Designing a minibinder against BrxF

How can a small protein grip a surface where hydrocarbon lies among charges of both signs? That is the problem at this site on BrxF, the BREX-3 system P-loop-containing protein from Bacillaceae. Leucine and isoleucine offer nonpolar contact, but lysine, arginine and acidic side chains lie close by, and covering a charge means paying for the water it loses.

Target sequence, possibly one domain of the protein: MEDTLLYKIESELKSIHMRRHQLLFVVSESFNRDISFIAKQIGIPNINLNYELSKVLKNIPAKKRHRNVSNSLKQIVREKNSTILVIDHIEILYDPQLQQDPVALLEDISRNYTLIVSWSGKTNGENLVYADQDHVEYYKRDKTDGVILSQ

Starting binder, 73 residues: MEKISPEDLRRVILETKAEYPNIDLPAMGNVIVRAAGGVLNPEQATDVKLAVIATGEFDADRFVEIYEEVLNQ

Structure prediction before any mutation:
Amino acid sequence: MEDTLLYKIESELKSIHMRRHQLLFVVSESFNRDISFIAKQIGIPNINLNYELSKVLKNIPAKKRHRNVSNSLKQIVREKNSTILVIDHIEILYDPQLQQDPVALLEDISRNYTLIVSWSGKTNGENLVYADQDHVEYYKRDKTDGVILSQ
Amino acid sequence: MEKISPEDLRRVILETKAEYPNIDLPAMGNVIVRAAGGVLNPEQATDVKLAVIATGEFDADRFVEIYEEVLNQ
Repeated sequence: MEDTLLYKIESELKSIHMRRHQLLFVVSESFNRDISFIAKQIGIPNINLNYELSKVLKNIPAKKRHRNVSNSLKQIVREKNSTILVIDHIEILYDPQLQQDPVALLEDISRNYTLIVSWSGKTNGENLVYADQDHVEYYKRDKTDGVILSQ
Repeated sequence: MEKISPEDLRRVILETKAEYPNIDLPAMGNVIVRAAGGVLNPEQATDVKLAVIATGEFDADRFVEIYEEVLNQ
């Protein structure tokens, strides 16, 4: 099963650089948000977004955090010194205090970097959903320019 | 509103980890904030969550320390 996923990812990567948004979402039926094995197999950097972003944001005054998320993430990405990356563990982006649209944020970055992103929620093949409608961290994007690979 | 004791918070953390062995750190942060029962304002709640996540590992004693540090600011 991992061999099949890696094959699909490599296939999509052959043409991803030609897209406006070089963005690939990996959505798994298993609750495995860790796709670092993909980064190892391809030989590219991996970002644990929860960890790396939280380390930066905890040092920013709470009132200013929402305005600094995008620039902080862009700096984290730039410092990896690669035009292609794996990003996993993205759940901090759903925190309402950060006031972020996770898919829009990743789309913006994917204009200049190829991103392979583990999506921690669900998809119907077009949408990206996290949590139930009653949850404070609920998120739904009806459509993305990113490519969705679901299992 | 009653403040949860450090001992009770530690118990909640450990019981949650036992019930959900694969719980991630953002979810554990949310558990801690809920166990605090409203004594944390929204900014403090996010401070706890960010600091818990930034530990990079499960450490119940450290999480209790984080909660107390943020609450006493």

The binder meets the site mainly through its third helix, with further contacts from its second. Structures and binding effects alike are computed rather than measured, so read each as a prediction. Every variant is made from, and compared with, the best design so far, called the baseline. Replacements always refer to the binder.

What is the predicted verdict on p.Leu50Gln: tighter, looser or the same binding? Much looser. Binder Leu50, in the third helix, nestles against target Ser54, Leu57, Lys58, Arg65 and Ile92. With glutamine, no reliable bound arrangement emerges. A polar amide is probably a poor match for the hydrocarbon of Leu57 and Ile92, and the baseline stays.

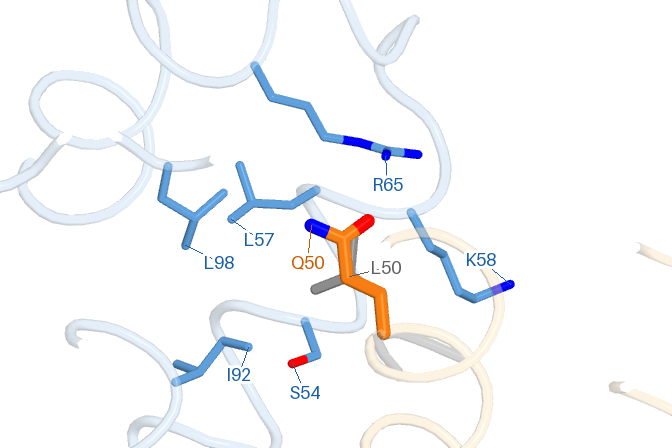
Close-up of p.Leu50Gln overlaid on the baseline pose, with the old side chain gray, the new one orange and target residues, including Leu57 and Ile92, blue. Only one of the repeated predictions is pictured each time, with dashes for its possible hydrogen bonds; some don't hold up in repeat predictions, and the text doesn't count them.

If p.Asp24Glu/p.Leu50Gln were the only difference from the baseline, would predicted binding remain the same? No, it would fall sharply. Binder Asp24 sits in a loop near the like charge of target Glu91, and glutamate keeps that charge on a longer arm. The complex cannot be modeled with confidence. Since Gln50 does this by itself, we learn little about Glu24.

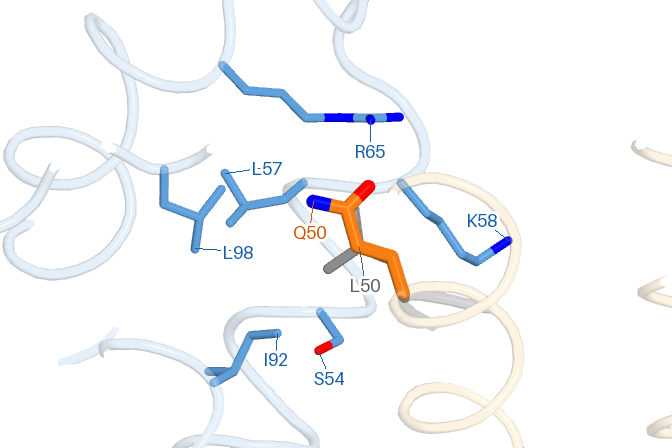
The p.Leu50Gln replacement of this variant, overlaid on the baseline pose beside target Leu57, Arg65 and Ile92.

Is the binder expected to bind better or worse after p.Thr46Arg? Far worse. Binder Thr46, in the third helix, hydrogen-bonds to target Asp95 and touches Gln97. Arginine might seem a natural partner for aspartate, yet it yields no dependable pose. It may be too long for this space, or repelled by target Arg65.

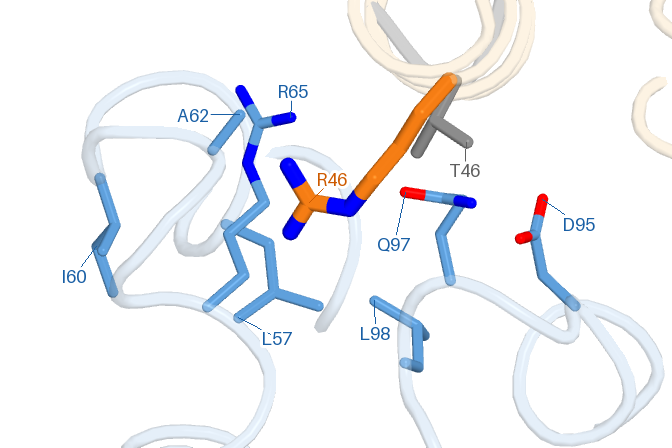
Overlay of p.Thr46Arg on the baseline pose, with target Arg65, Asp95 and Gln97.

What consequence does p.Pro42Arg have for predicted target engagement? Probably much weaker engagement. Binder Pro42, in the third helix, only grazes target Gln97, whereas arginine rests against it. However, binder Thr46 loses its hold on target Asp95 and Gln97, and binder Lys49 trades packing on target Ile92 for packing on Asp95. The new contact appears to unsettle its neighbors.

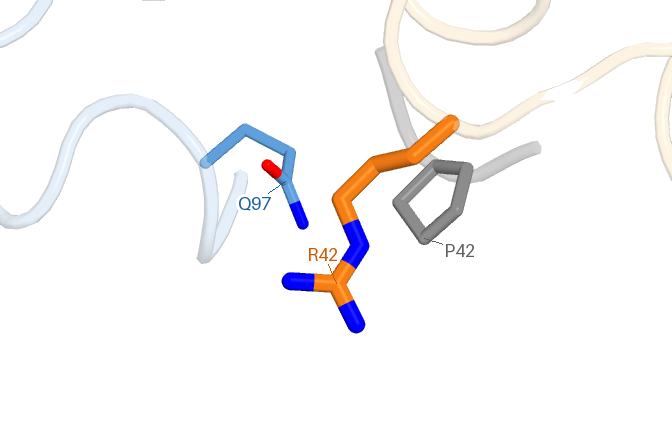
Close-up of p.Pro42Arg with target Gln97.

Does p.Asn30Asp impair predicted binding? No, it is left about intact. Binder Asn30, in the second helix, hydrogen-bonds to target Glu137, and aspartate turns this into a meeting of like charges. Binder Thr46 gains packing on target Asp95, while binder Ile53 leaves target Ile92. The hydrogen bond seems dispensable, but with no gain the baseline is unchanged.

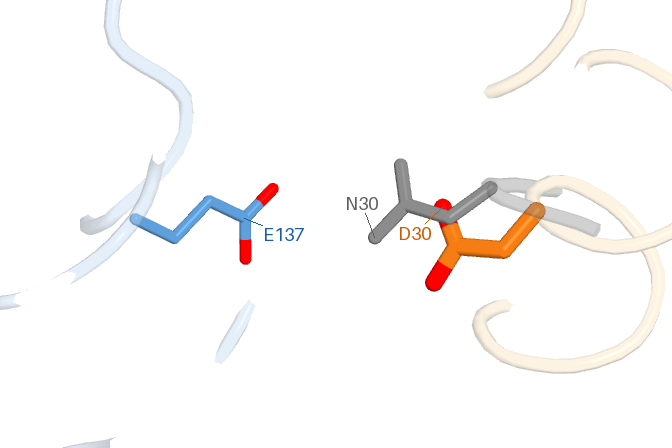
Close-up of p.Asn30Asp with target Glu137.

Is modeled binding tighter, looser or the same with p.Glu43Arg? Much looser. Binder Glu43, in the third helix, lies against target Ala62. Arginine keeps that contact and reaches target Lys63, and binder Thr46 adds packing on target Asp95. Extra contact is evidently not enough, perhaps because a positive side chain now replaces a negative one beside a lysine.

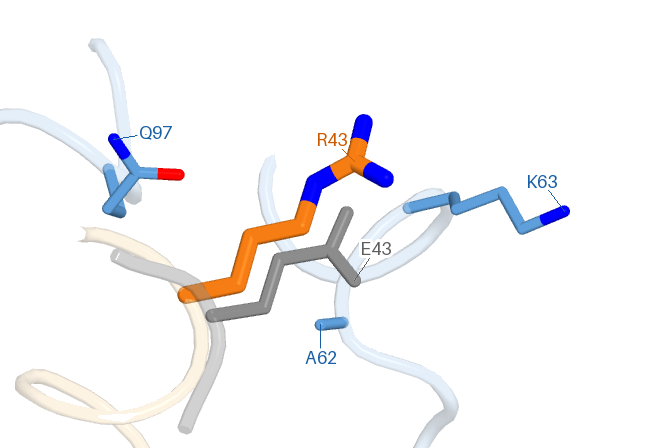
Close-up of p.Glu43Arg with target Ala62, Lys63 and Gln97.

With p.Pro42Leu/p.Thr46Val as the only difference, would computed binding remain the same? No, it would drop steeply. Leucine replaces the binder proline that skims target Gln97, and valine removes the threonine hydroxyl that bonds to target Asp95. No trustworthy complex results, and this pair alone cannot tell us which replacement is responsible.

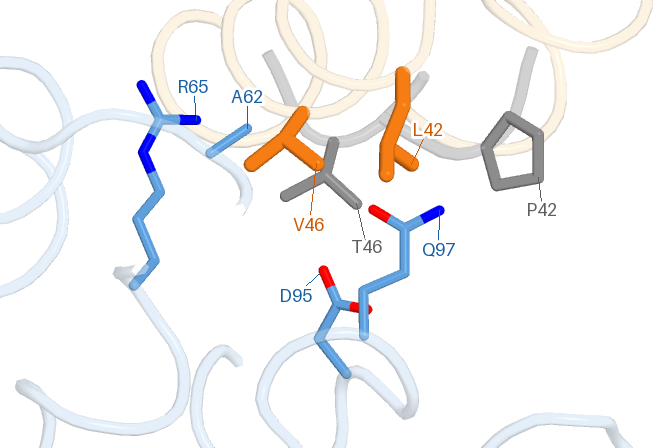
Close-up of p.Pro42Leu/p.Thr46Val with target Ala62, Arg65, Asp95 and Gln97.

Should we expect better or worse binding after p.Ile53Val? Better. Binder Ile53, in the third helix, contacts target Asn50, Ser54 and Ile92, and the shorter valine gives up Ile92. Elsewhere, binder Pro26 gains packing on target Ile92, Asp24 on target Glu91, and Lys49 on target Asp95, although binder Thr46 loses its hydrogen bond to Asp95. The benefit may come from the binder settling differently. Val53 is carried into the new baseline.

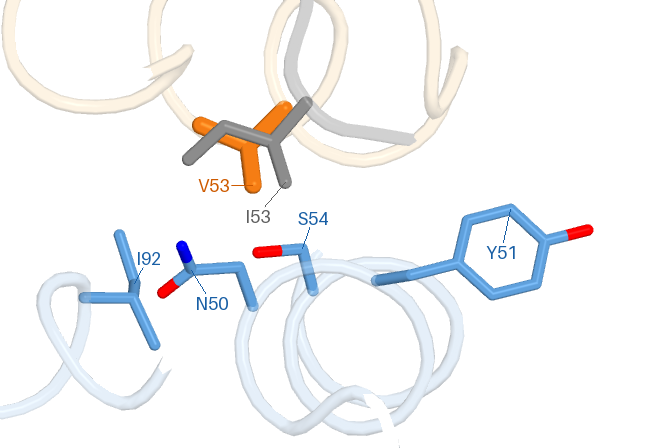
Close-up of p.Ile53Val with target Asn50, Tyr51, Ser54 and Ile92.

What is the predicted consequence of p.Lys49Arg for target engagement? Probably far weaker engagement. Binder Lys49, in the third helix, forms salt bridges with target Asp95 and Glu137. Arginine preserves the charge, yet the binder finds no convincing placement. Its broad, flat guanidinium group may not fit where lysine's compact ammonium group does.

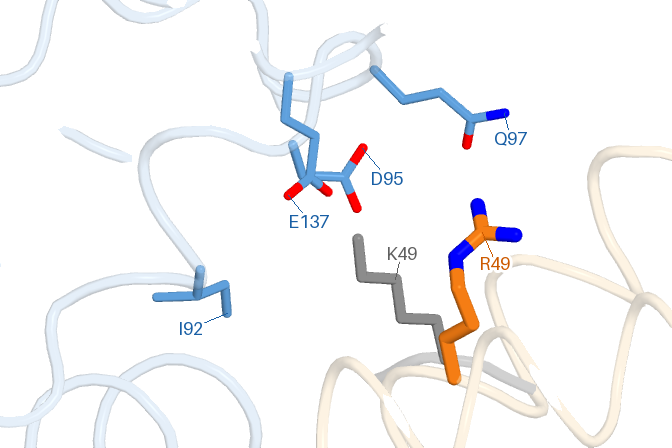
Close-up of p.Lys49Arg with target Ile92, Asp95, Gln97 and Glu137.

Does p.Thr46Val impair modeled binding to the target? Yes, severely. In this baseline, binder Thr46 only brushes target Arg65 and Gln97, so the contacts do not explain why valine, of nearly the same shape, leaves the pose uncertain. The hydroxyl may suit these polar surroundings better than a methyl group, even without a bond to target Asp95.

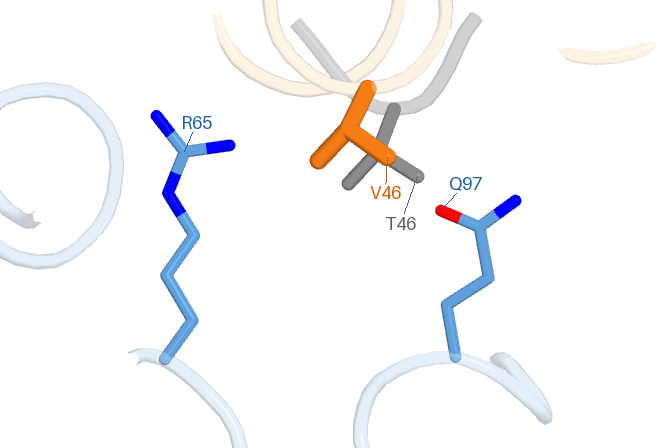
Close-up of p.Thr46Val with target Arg65 and Gln97.

What verdict do the predictions give on p.Glu43Pro: tighter, looser or the same? Looser. In this baseline, binder Glu43 touches target Ala62 and Lys63 and forms a salt bridge with the lysine. Proline has no charge and hardly reaches Ala62. Together with the arginine result, this suggests that an acid suits the position, though proline may also disturb the helix.

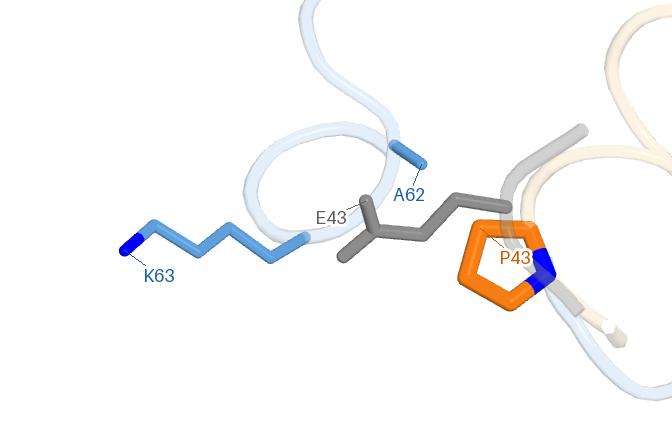
Close-up of p.Glu43Pro with target Ala62 and Lys63.

If p.Pro26Tyr/p.Val53Leu were the only difference from the baseline, would predicted binding remain the same? No, it would increase. Binder Pro26, in the second helix, lies against target Asn50, Glu91 and Ile92. Tyrosine leaves Asn50 but packs against Glu91, Ile92 and Glu137, hydrogen-bonding to the Glu91 backbone and to Glu137. Binder Leu53 keeps valine's contacts with target Asn50 and Ser54 and also reaches Ile92.

Around them, binder Thr46 bonds to and packs against target Asp95, and the backbone of binder Ala54 gains a hydrogen bond to target Ser54. Binder Asn30 loses its bond to target Glu137, while binder Asp24 and Lys49 lose packing on target Glu91 and Asp95, respectively. Fuller coverage of Ile92 could explain the gain, but neither replacement can take the credit alone. Both enter the baseline.

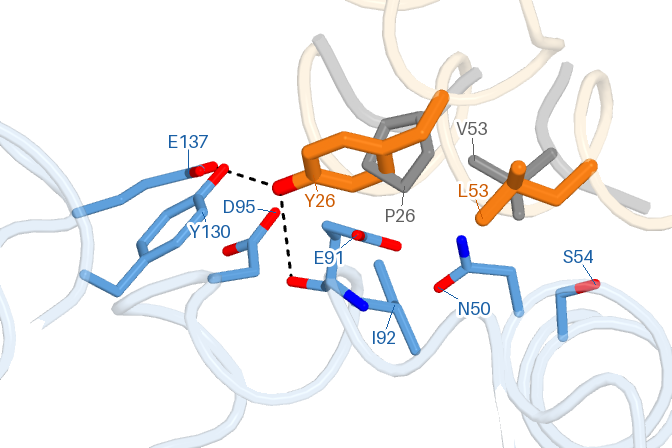
Close-up of p.Pro26Tyr/p.Val53Leu with target Asn50, Ser54, Glu91, Ile92 and Glu137.

Would the binder be expected to bind better or worse after p.Tyr26Arg? Much worse. Arginine at binder position 26 still touches target Glu91 and forms salt bridges with Asp95 and Glu137, but loses the ring's hydrogen bonds and its contact with Ile92. Binder Lys49 loses its bridge to target Glu137, and binder Thr46 lets go of target Asp95. Arginine seems to compete for acids that already have partners.

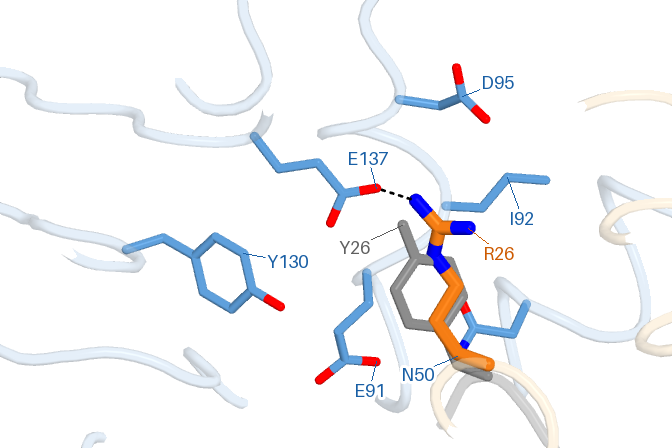
Close-up of p.Tyr26Arg with target Glu91, Ile92, Asp95 and Glu137.

What does p.Leu53Met mean for predicted target engagement? Probably weaker engagement. Methionine at binder position 53 retains target Asn50 and Ser54 but touches Tyr51 in place of Ile92. Binder Tyr26 loses packing on target Glu137, and the binder Ala54 backbone loses its bond to target Ser54. Valine also lacks the Ile92 contact yet improves on isoleucine, so methionine's length and flexibility may be the real difficulty.

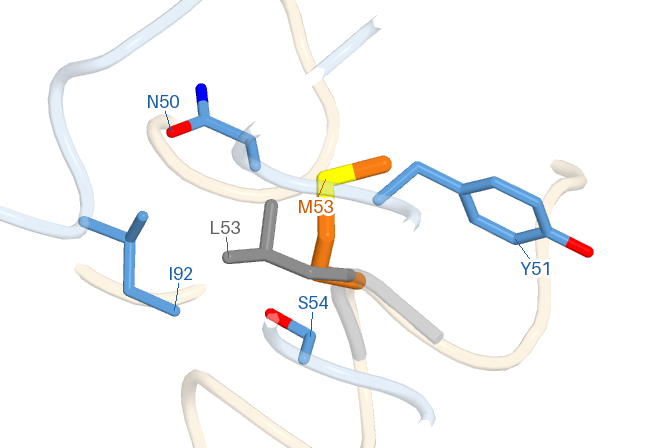
Close-up of p.Leu53Met with target Asn50, Tyr51, Ser54 and Ile92.

Does p.Tyr26Phe impair computed binding? No, it stays about level. Without the hydroxyl, binder residue 26 loses its hydrogen bond to the target Glu91 backbone and all contact with Glu137, yet the ring still rests on Glu91 and Ile92. Ring packing therefore seems to matter more than those bonds. With no improvement, the baseline keeps tyrosine.

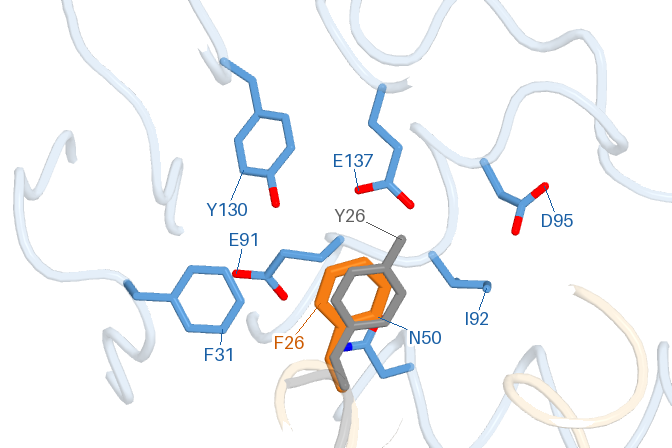
Close-up of p.Tyr26Phe with target Glu91, Ile92 and Glu137.

Is p.Glu43Phe/p.Leu50Asn predicted to give tighter, looser or the same binding? Far looser. Phenylalanine replaces the binder acid beside target Ala62, and asparagine puts a short polar amide where leucine meets target Leu57 and Ile92. No credible pose remains. The result echoes glutamine at binder position 50, although the two replacements cannot be separated.

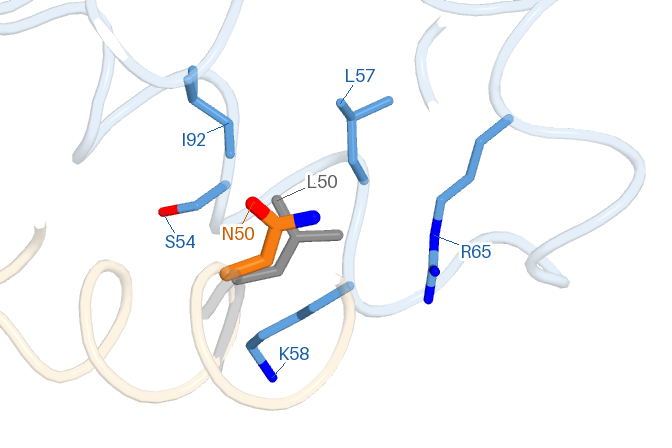
The p.Leu50Asn replacement of this variant, overlaid on the baseline pose with target Leu57, Lys58 and Ile92.

If p.Asp47Pro/p.Leu50Asn were the only difference, would modeled binding remain the same? No, it would decrease greatly. Binder Asp47 forms a salt bridge with target Arg65. Proline removes that charge and a backbone hydrogen-bond donor within the third helix, while asparagine again takes away leucine's nonpolar bulk. The bound position becomes unreliable, and either replacement could be the cause.

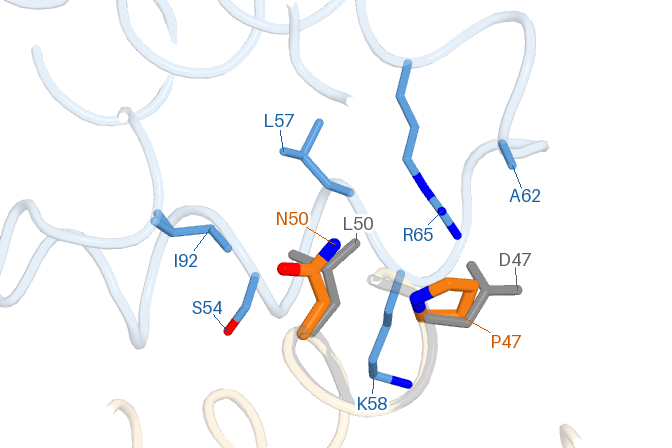
Overlay of p.Asp47Pro/p.Leu50Asn on the baseline pose, with target Leu57, Arg65 and Ile92.

The best design overall differs from the start by p.Pro26Tyr/p.Ile53Leu, having reached leucine by way of valine. It is predicted to bind far better than the starting binder, and its interface is modeled with confidence.

Final binder: MEKISPEDLRRVILETKAEYPNIDLYAMGNVIVRAAGGVLNPEQATDVKLAVLATGEFDADRFVEIYEEVLNQ

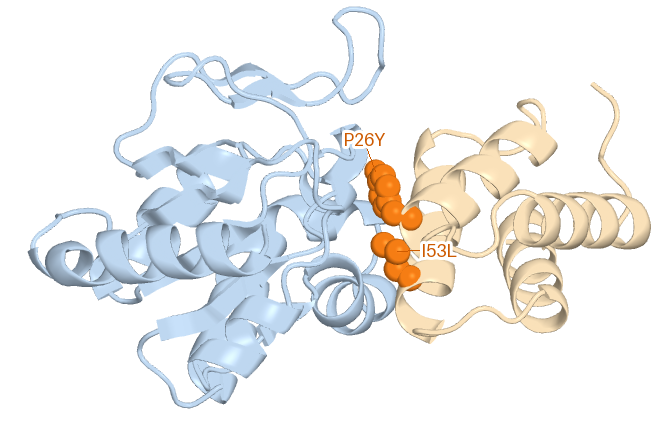
The whole final complex, with the target pale blue, the binder pale orange and the side chains that differ from the start as orange spheres.

What, then, does this target want? The predictions favor a nonpolar center, with binder Leu50 against target Leu57 and Ile92, an aromatic ring at binder position 26 over target Glu91 and Ile92, and a branched aliphatic side chain at binder position 53. Tyrosine and phenylalanine serve about equally as the ring. Leucine at 53 does well alongside tyrosine, and valine beats isoleucine alongside proline.

Around that center, the predictions favor closely matched polar binder residues: threonine at 46 near target Asp95 and Gln97, lysine at 49 between target Asp95 and Glu137, and glutamate at 43 near target Ala62 and Lys63. In the final model, binder Asp47 also pairs with target Arg65, binder Asp24 pairs with target Arg33, and binder Ala54 lies against target Ser54, Lys55 and Lys58, though none of these positions is tested alone. Binder position 30 tolerates aspartate.

On the binder, the predictions argue against polar amides at 50, valine at 46, methionine at 53, proline at 43, and arginine at 26, 42, 43, 46 or 49. Even beside the target's acids, they favor a side chain that fits over one that merely brings the opposite charge.